Target, a type II toxin-antitoxin system RelE/ParE family toxin from Bacteroidota: MMTISWSELAKIDYWDNIQYLEKEWTLAEVYGFIDKVDQLIDLLTKDNLTFKPTNYKNTYQVPVVKQITLFYRFENNTIELLRFWNNYQNLDSLSL

Starting binder, a nanobody numbered sequentially along its chain: QLQLVESGGGLVQAGGSLRLSCTASGRAYVMGWFRQGPGKEREFVALIIVKYDLTYYADSVKGRFTISRDNAKNTLYLQMNSLKSEDTAVYYCAAAERPGRLEEDYDYWGKGTRVTVSS

A model of the two together, with the target as the first chain:
Amino acid sequence: MMTISWSELAKIDYWDNIQYLEKEWTLAEVYGFIDKVDQLIDLLTKDNLTFKPTNYKNTYQVPVVKQITLFYRFENNTIELLRFWNNYQNLDSLSL
Amino acid sequence: QLQLVESGGGLVQAGGSLRLSCTASGRAYVMGWFRQGPGKEREFVALIIVKYDLTYYADSVKGRFTISRDNAKNTLYLQMNSLKSEDTAVYYCAAAERPGRLEEDYDYWGKGTRVTVSS
Repeated sequence: MMTISWSELAKIDYWDNIQYLEKEWTLAEVYGFIDKVDQLIDLLTKDNLTFKPTNYKNTYQVPVVKQITLFYRFENNTIELLRFWNNYQNLDSLSL
Repeated sequence: QLQLVESGGGLVQAGGSLRLSCTASGRAYVMGWFRQGPGKEREFVALIIVKYDLTYYADSVKGRFTISRDNAKNTLYLQMNSLKSEDTAVYYCAAAERPGRLEEDYDYWGKGTRVTVSS
């Protein structure tokens, strides 16, 4: 059984991305993002599956929606959500 | 139709504490607290994303107020500590299908409970 933990940056990103989607896209994208996050977290906690690795140890990435990618760490039966990255940002500013 | 009922308001001296409760008739993705002080617009206080127990606070209450929820009782709480006279307001429980800090982001509202902080 795997445990979910939200980093402070992931909490901030989640909030900021909802506001971004509402402002720059539509409510359909907002609800889609919320639904996809729910589905991904359910998959990560219930199934033994991992997504594409990053260059950082024990750290993985998965598209949530076309605009936003989830970065997470998996170790010691804990899934730590690190970032909900807006894909239209400069990737050089990403810090994991 | 989601119904929200607040309770726990009252008169309290500055520096004191008070705990508000909000009983909900059903589930919502987000629950939160707003307040409206005398002559002011209704403003965001705190919210919780129910599924993930994620909490967010207005800067004016951060560190003094704690939002929490009892899933078994379907009840939202606001623990208010180190109360100041500027915390005097009618406090409203609210619920929504997405998180937001503006009152138009919330679909369901309680009738409010009055909190008065005296010097």

All structures and outcomes here are computed predictions, untested by experiment.

## Mutant 1: K51L

Is binding to the target preserved in the K51L mutant?

Prediction: No, it is reduced. Binder K51 only grazes target D38 and D42, and the leucine mutant cannot be placed reliably. Even a loosely held positive charge may be useful beside these acidic helix residues. The starting design remains the incumbent, the best so far.

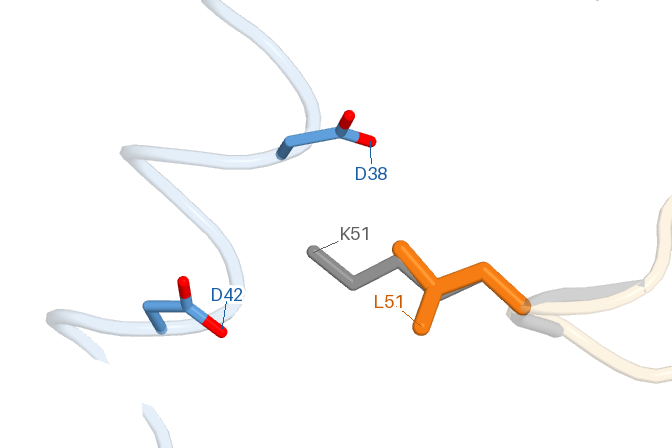
K51L laid onto the earlier pose near target D38 and D42, with the old side chain gray, the new one orange and target residues blue. Here and below, any dashes link polar atoms that lie close in one sampled model; the description keeps to bonds found in a majority of the models.

## Mutant 2: I49V+Y52M

Does I49V+Y52M strengthen binding to the target?

Prediction: No, binding gets weaker. Binder I49 rests against target Y14, while binder Y52 contacts target W6 and I41 and hydrogen-bonds to D38. Valine shortens one side chain, and methionine gives up the other's ring and hydroxyl. Either loss could matter, but the mutant's pose is uncertain. Neither substitution is kept.

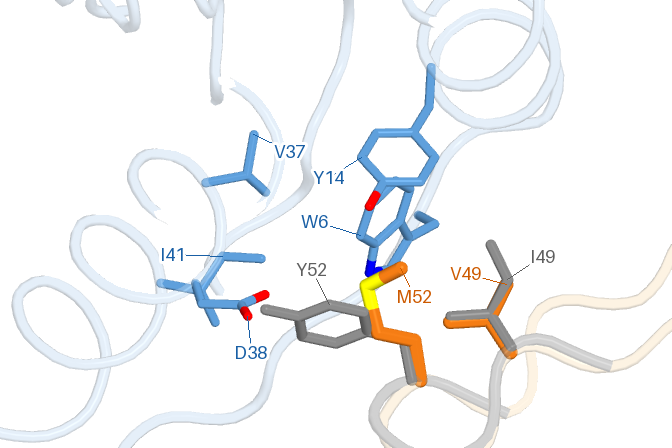
I49V+Y52M laid onto the earlier pose, with target W6, Y14, D38 and I41.

## Mutant 3: Y52R+L54V

What is the expected affinity change for Y52R+L54V?

Prediction: A decrease. Arginine brings a charge to the position where binder Y52 meets the nonpolar target W6 and I41. Valine trims binder L54, which lies against target W6 and K11. No dependable pose emerges, and this pair alone cannot show which substitution is responsible. The incumbent stays.

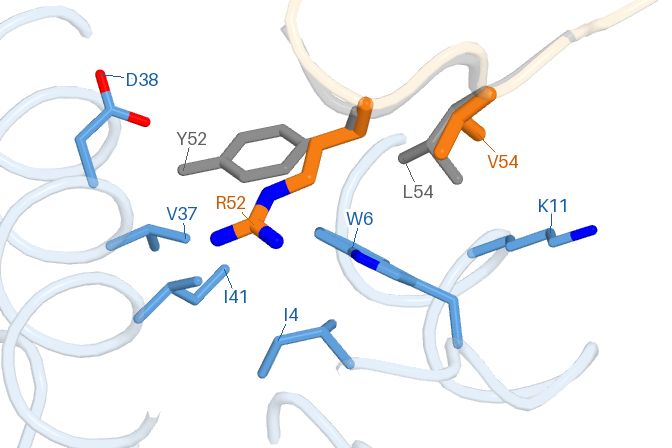
Y52R+L54V laid onto the earlier pose, with target W6, K11, D38 and I41.

## Mutant 4: P99R+D105N

Is binding preserved with P99R+D105N?

Prediction: No, it is reduced. Binder P99 sits against target W15 and I18, and binder D105 lies near the like-charged target E22. Asparagine should ease that repulsion, so one possibility is that a long, charged arginine suits the hydrophobic patch poorly. Without a trustworthy pose, that remains a guess. Both substitutions are dropped.

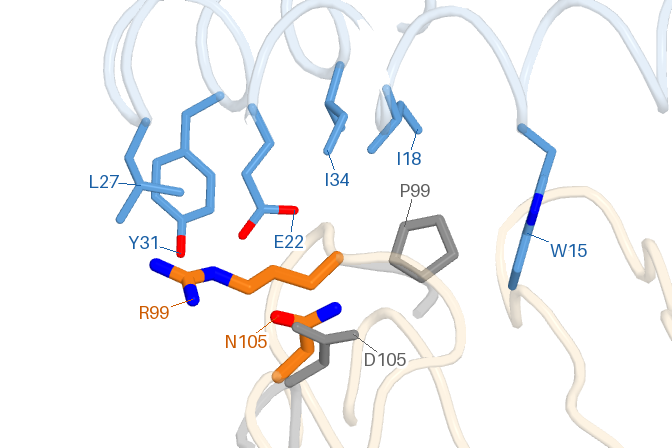
P99R+D105N laid onto the earlier pose, with target W15, I18 and E22.

## Mutant 5: R101L

Does R101L strengthen binding?

Prediction: No, binding stays about the same. Leucine leans on target W15 as arginine does, suggesting that this contact needs no charge. Elsewhere, binder L54 reaches target Y14 and binder P99 reaches target I34, while binder R98 loses its salt bridge to target E22. These changes may cancel out. The incumbent keeps R101.

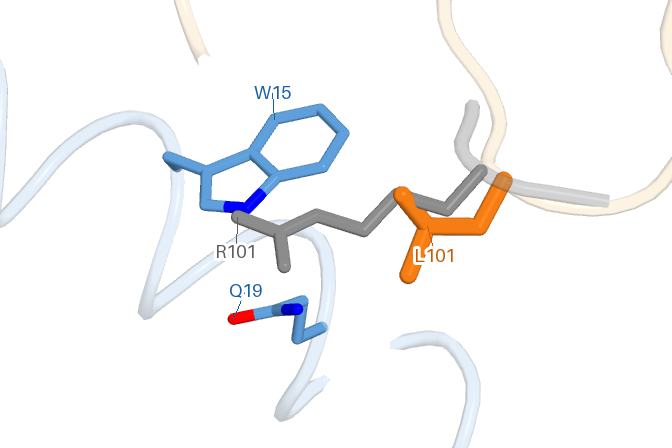
R101L with the old binder laid onto the new pose, beside target W15 and Q19.

## Mutant 6: K51R

What affinity change is expected for K51R?

Prediction: An increase. Where lysine only brushes target D38 and D42, arginine forms salt bridges with both and lies against D38. Its longer reach and broad guanidinium group probably let it span these carboxylates, a helical turn apart. Binder L54 also picks up target Y14. K51R is carried forward in the new incumbent.

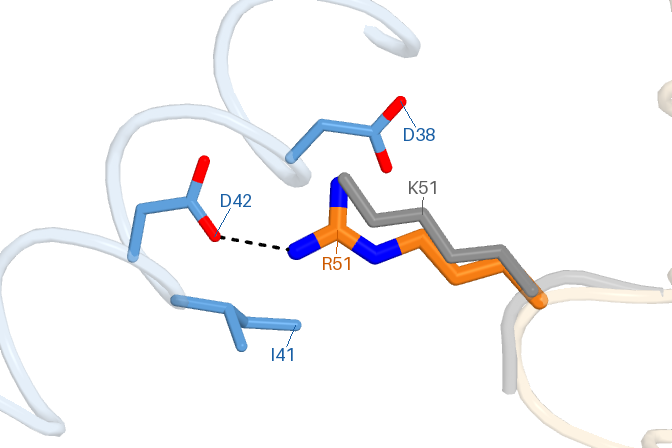
K51R beside target D38, I41 and D42.

## Mutant 7: Y52V

Is binding preserved in the Y52V mutant?

Prediction: No, it is greatly reduced. The mutant has no reliable placement. Valine cannot make tyrosine's hydrogen bond to target D38 and is probably too short to cover target W6 and I41. This single substitution points to binder Y52 as an anchor, consistent with both earlier pairs that replace it. Y52 stays.

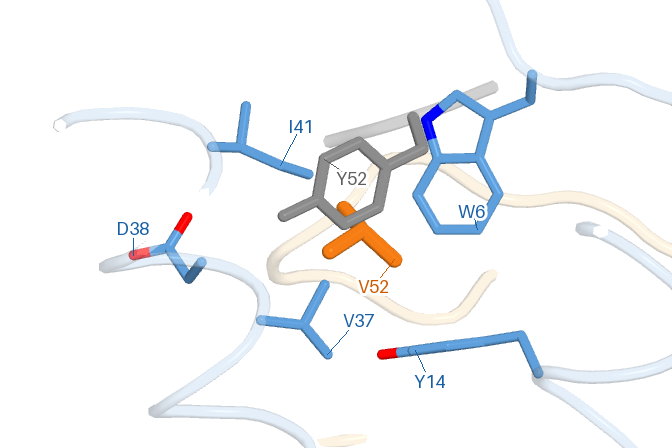
Y52V among target W6, Y14, V37, D38 and I41.

## Mutant 8: P99V

Does P99V make the nanobody bind more strongly?

Prediction: No, binding is about the same. Valine keeps proline's contact with target W15 and trades target I18 for I34. Binder I49 gains contact with target W15, and binder T55 gains a backbone hydrogen bond with it. Meanwhile, binder Y29 leaves target Y14 and I34 for D38, against which binder R51 stops packing. The interface seems to accommodate either compact nonpolar residue, and P99 is retained.

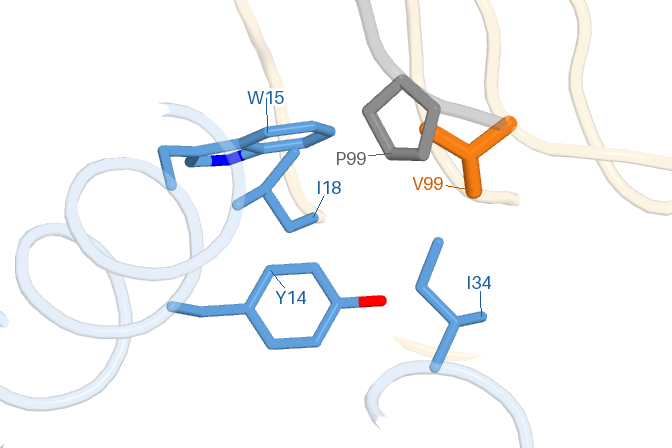
P99V beside target Y14, W15, I18 and I34.

## Mutant 9: L54V

What is the expected affinity change for L54V?

Prediction: None to speak of. Valine still touches target W6 and K11, losing only leucine's apparently dispensable contact with target Y14. This suggests that Y52R was the costly half of mutant 3, although the incumbent has changed since then. The binder keeps L54.

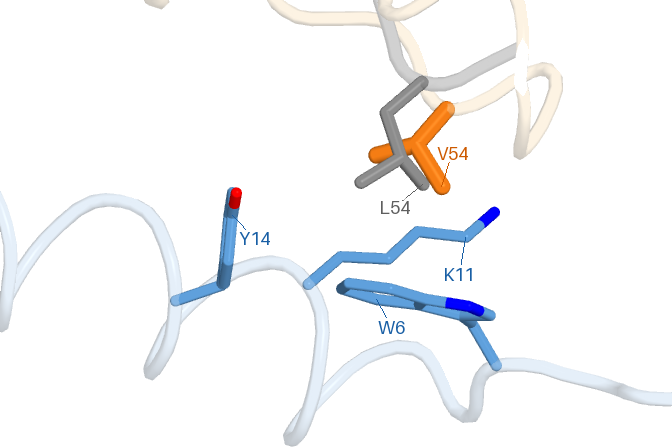
L54V beside target W6, K11 and Y14.

## Mutant 10: L54E

Is binding preserved with L54E?

Prediction: No, it falls sharply. Glutamate might seem a natural partner for target K11, but no convincing pose results. Binder L54 also lies against the rings of target W6 and Y14, where burying a carboxylate would probably be costly. A preference for nonpolar side chains fits the tolerance of valine too. The incumbent stands.

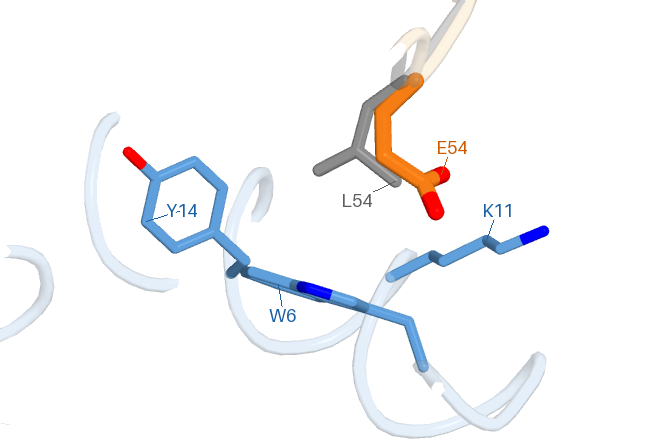
L54E laid onto the earlier pose, with target W6, K11 and Y14.

## Mutant 11: Y29F

Does Y29F strengthen binding?

Prediction: No, binding gets weaker. Phenylalanine keeps the contact with target I34 but lacks the hydroxyl that hydrogen-bonds to target Y14. Mutant 8 loses that bond at no net cost, so the bond alone is an incomplete explanation. Perhaps a bulky ring here is better accommodated when it has a polar tip. The substitution is dropped.

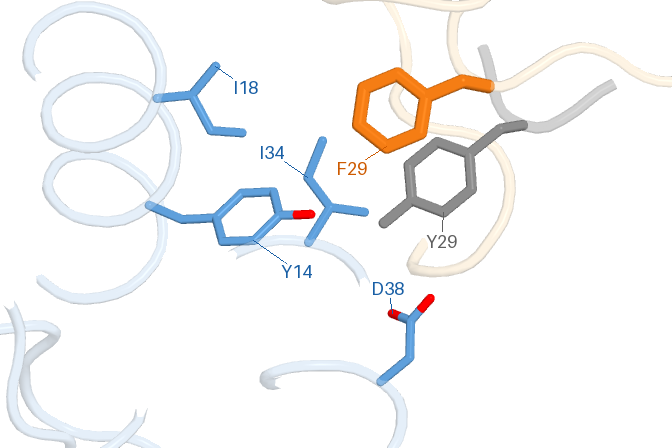
Y29F beside target Y14, I18, I34 and D38.

## Mutant 12: I49Y+R51Y

How is affinity expected to change with I49Y+R51Y?

Prediction: A large decrease. Replacing binder R51 removes the charge that pairs with target D38 and D42, while tyrosine in place of binder I49 may crowd target Y14. The mutant's position on the target is unresolved, and the two effects cannot be separated. The incumbent is unchanged.

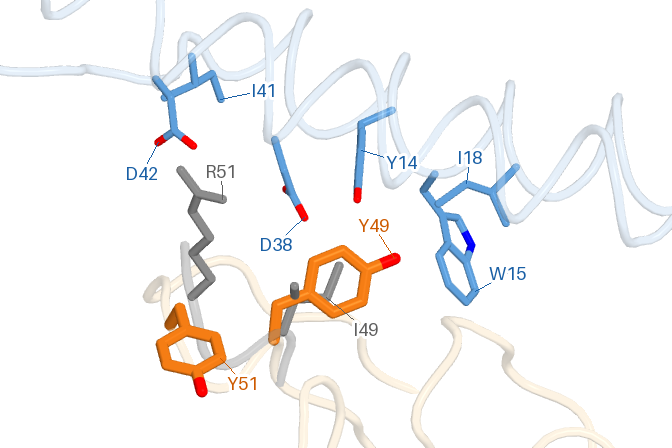
I49Y+R51Y laid onto the earlier pose, with target Y14, W15, D38 and D42.

## Mutant 13: Y56I

Is binding preserved in the Y56I mutant?

Prediction: No, it is reduced. Isoleucine still meets target W15 but cannot reproduce tyrosine's hydrogen bond to the backbone of target K11. A new contact between binder P99 and target I34 does not make up the difference. Hydrophobic contact alone seems insufficient here, and the binder keeps Y56.

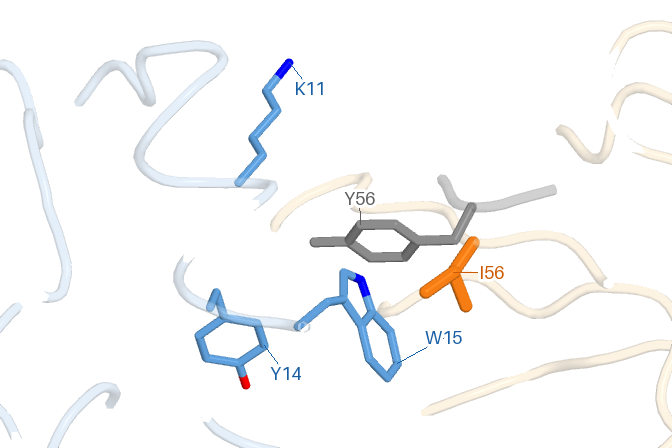
Y56I beside target K11, Y14 and W15.

## Mutant 14: E104K+D105G

Does E104K+D105G strengthen binding?

Prediction: Yes, it strengthens binding. Binder E104 has no lasting target contact, and its lysine replacement only skims target L27. Glycine at binder position 105 makes no persistent contact but removes a negative charge near target E22. Shedding two acidic side chains plausibly suits this acidic surface, though neither substitution can be credited alone.

Nearby, binder R98 leaves target E22 and L27 and forms a salt bridge with target D35. Binder P99 gains target I34, and binder Y29 loses its hydrogen bond to target Y14. Both substitutions join K51R in the incumbent.

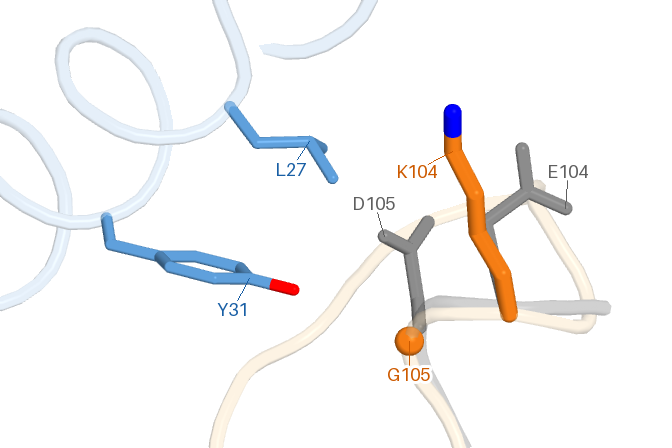
E104K+D105G with the old binder laid onto the new pose, near target L27 and Y31.

## Mutant 15: Y29T

What is the expected affinity change for Y29T?

Prediction: An increase. In the incumbent, binder Y29 now touches and hydrogen-bonds to target D38, whereas threonine makes no stable contact. The contacts therefore do not explain the gain. A small polar residue may simply be easier to accommodate than either aromatic ring. Y29T is carried forward.

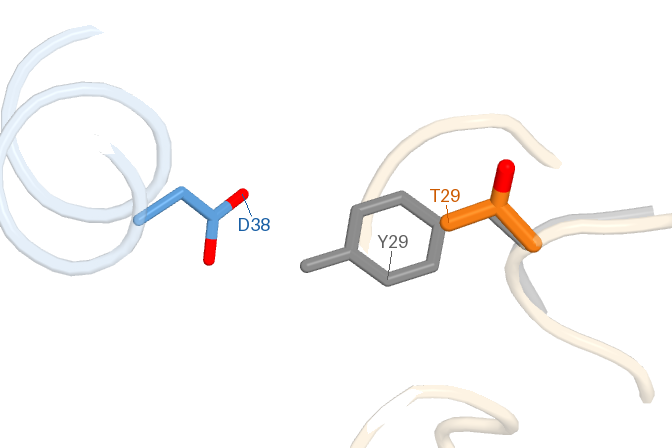
Y29T near target D38.

## Mutant 16: R51K

Is binding preserved with R51K?

Prediction: No, it is greatly reduced. Binder R51 holds a salt bridge to target D42 in the incumbent. Lysine keeps the charge but has no consistent contact, and the pose shifts. Together with mutant 6, this suggests that arginine's reach and hydrogen-bonding geometry matter beyond its charge. R51 stays.

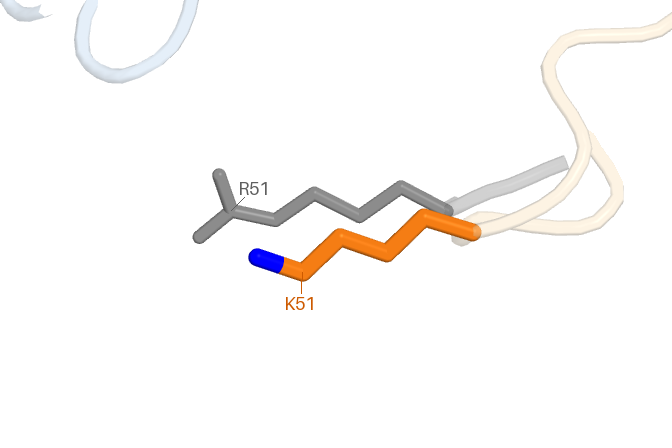
R51K with the old binder laid onto the new pose and no target residue close enough to draw.

## Mutant 17: R98V

Does R98V strengthen binding?

Prediction: No, binding gets much weaker. Binder R98 lies along target Y31 and I34 and pairs with target D35. Valine instead meets target W6, K11 and Y14 in a different pose. These new contacts probably reflect the loss of an anchor that orients the nanobody. The incumbent keeps R98.

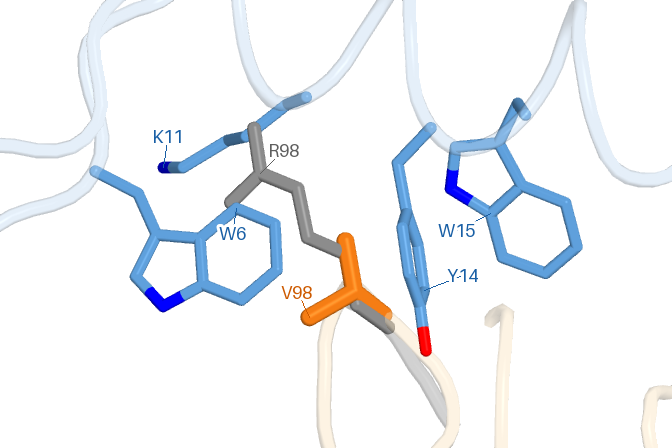
R98V with the old binder laid onto the new pose, beside target W6, K11, Y14 and W15.

## Mutant 18: G100V+E103S

What affinity change is expected for G100V+E103S?

Prediction: A large decrease. Binder G100 lightly touches target W15, I18 and E22, while valine makes no sustained contact, nor does either residue at binder position 103. Binder R101 gains packing against target E22, and binder R98 loses target I34. These modest changes do not explain so large a drop. The loop may need glycine's backbone freedom, but neither substitution is tested alone. Both are discarded.

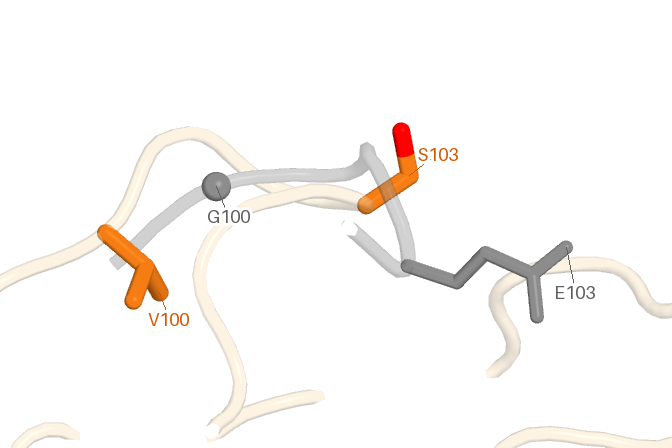
G100V+E103S with the old binder laid onto the new pose and no target residue near enough to draw.

## What this target wants

The best design overall carries Y29T+K51R+E104K+D105G. It is predicted to bind far better than the start, with a confidently modelled interface.

Final sequence: QLQLVESGGGLVQAGGSLRLSCTASGRATVMGWFRQGPGKEREFVALIIVRYDLTYYADSVKGRFTISRDNAKNTLYLQMNSLKSEDTAVYYCAAAERPGRLEKGYDYWGKGTRVTVSS

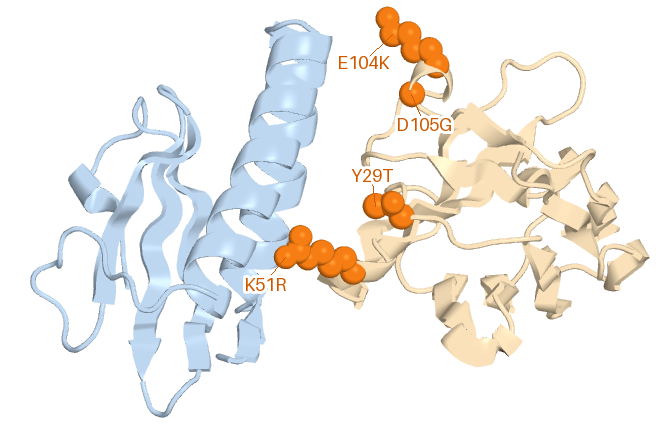
The final complex, with the target pale blue, the binder pale orange and side chains that differ from the start as orange spheres.

The predictions favor arginines at binder positions 51 and 98, pairing with target D42 and D35. They also favor tyrosines that combine packing with a hydrogen bond: binder Y52 against target W6, I41 and D38, and binder Y56 against target K11, Y14 and W15.

Compact nonpolar residues suit binder positions 54 (leucine or valine) and 99 (proline or valine). Binder F44, L47 and I49 add hydrophobic cover for target Y14 and W15, though none is tested alone. Binder R101 contacts target W15, Q19 and E22 in the final model, yet leucine is tolerated there in the starting design. Threonine is favored at binder position 29, as is the K104 and G105 pair over two acidic residues.

The predictions argue against replacing the anchoring arginines or tyrosines, even with lysine at binder position 51, against putting a negative charge at binder position 54, and against changing binder G100 and E103 together.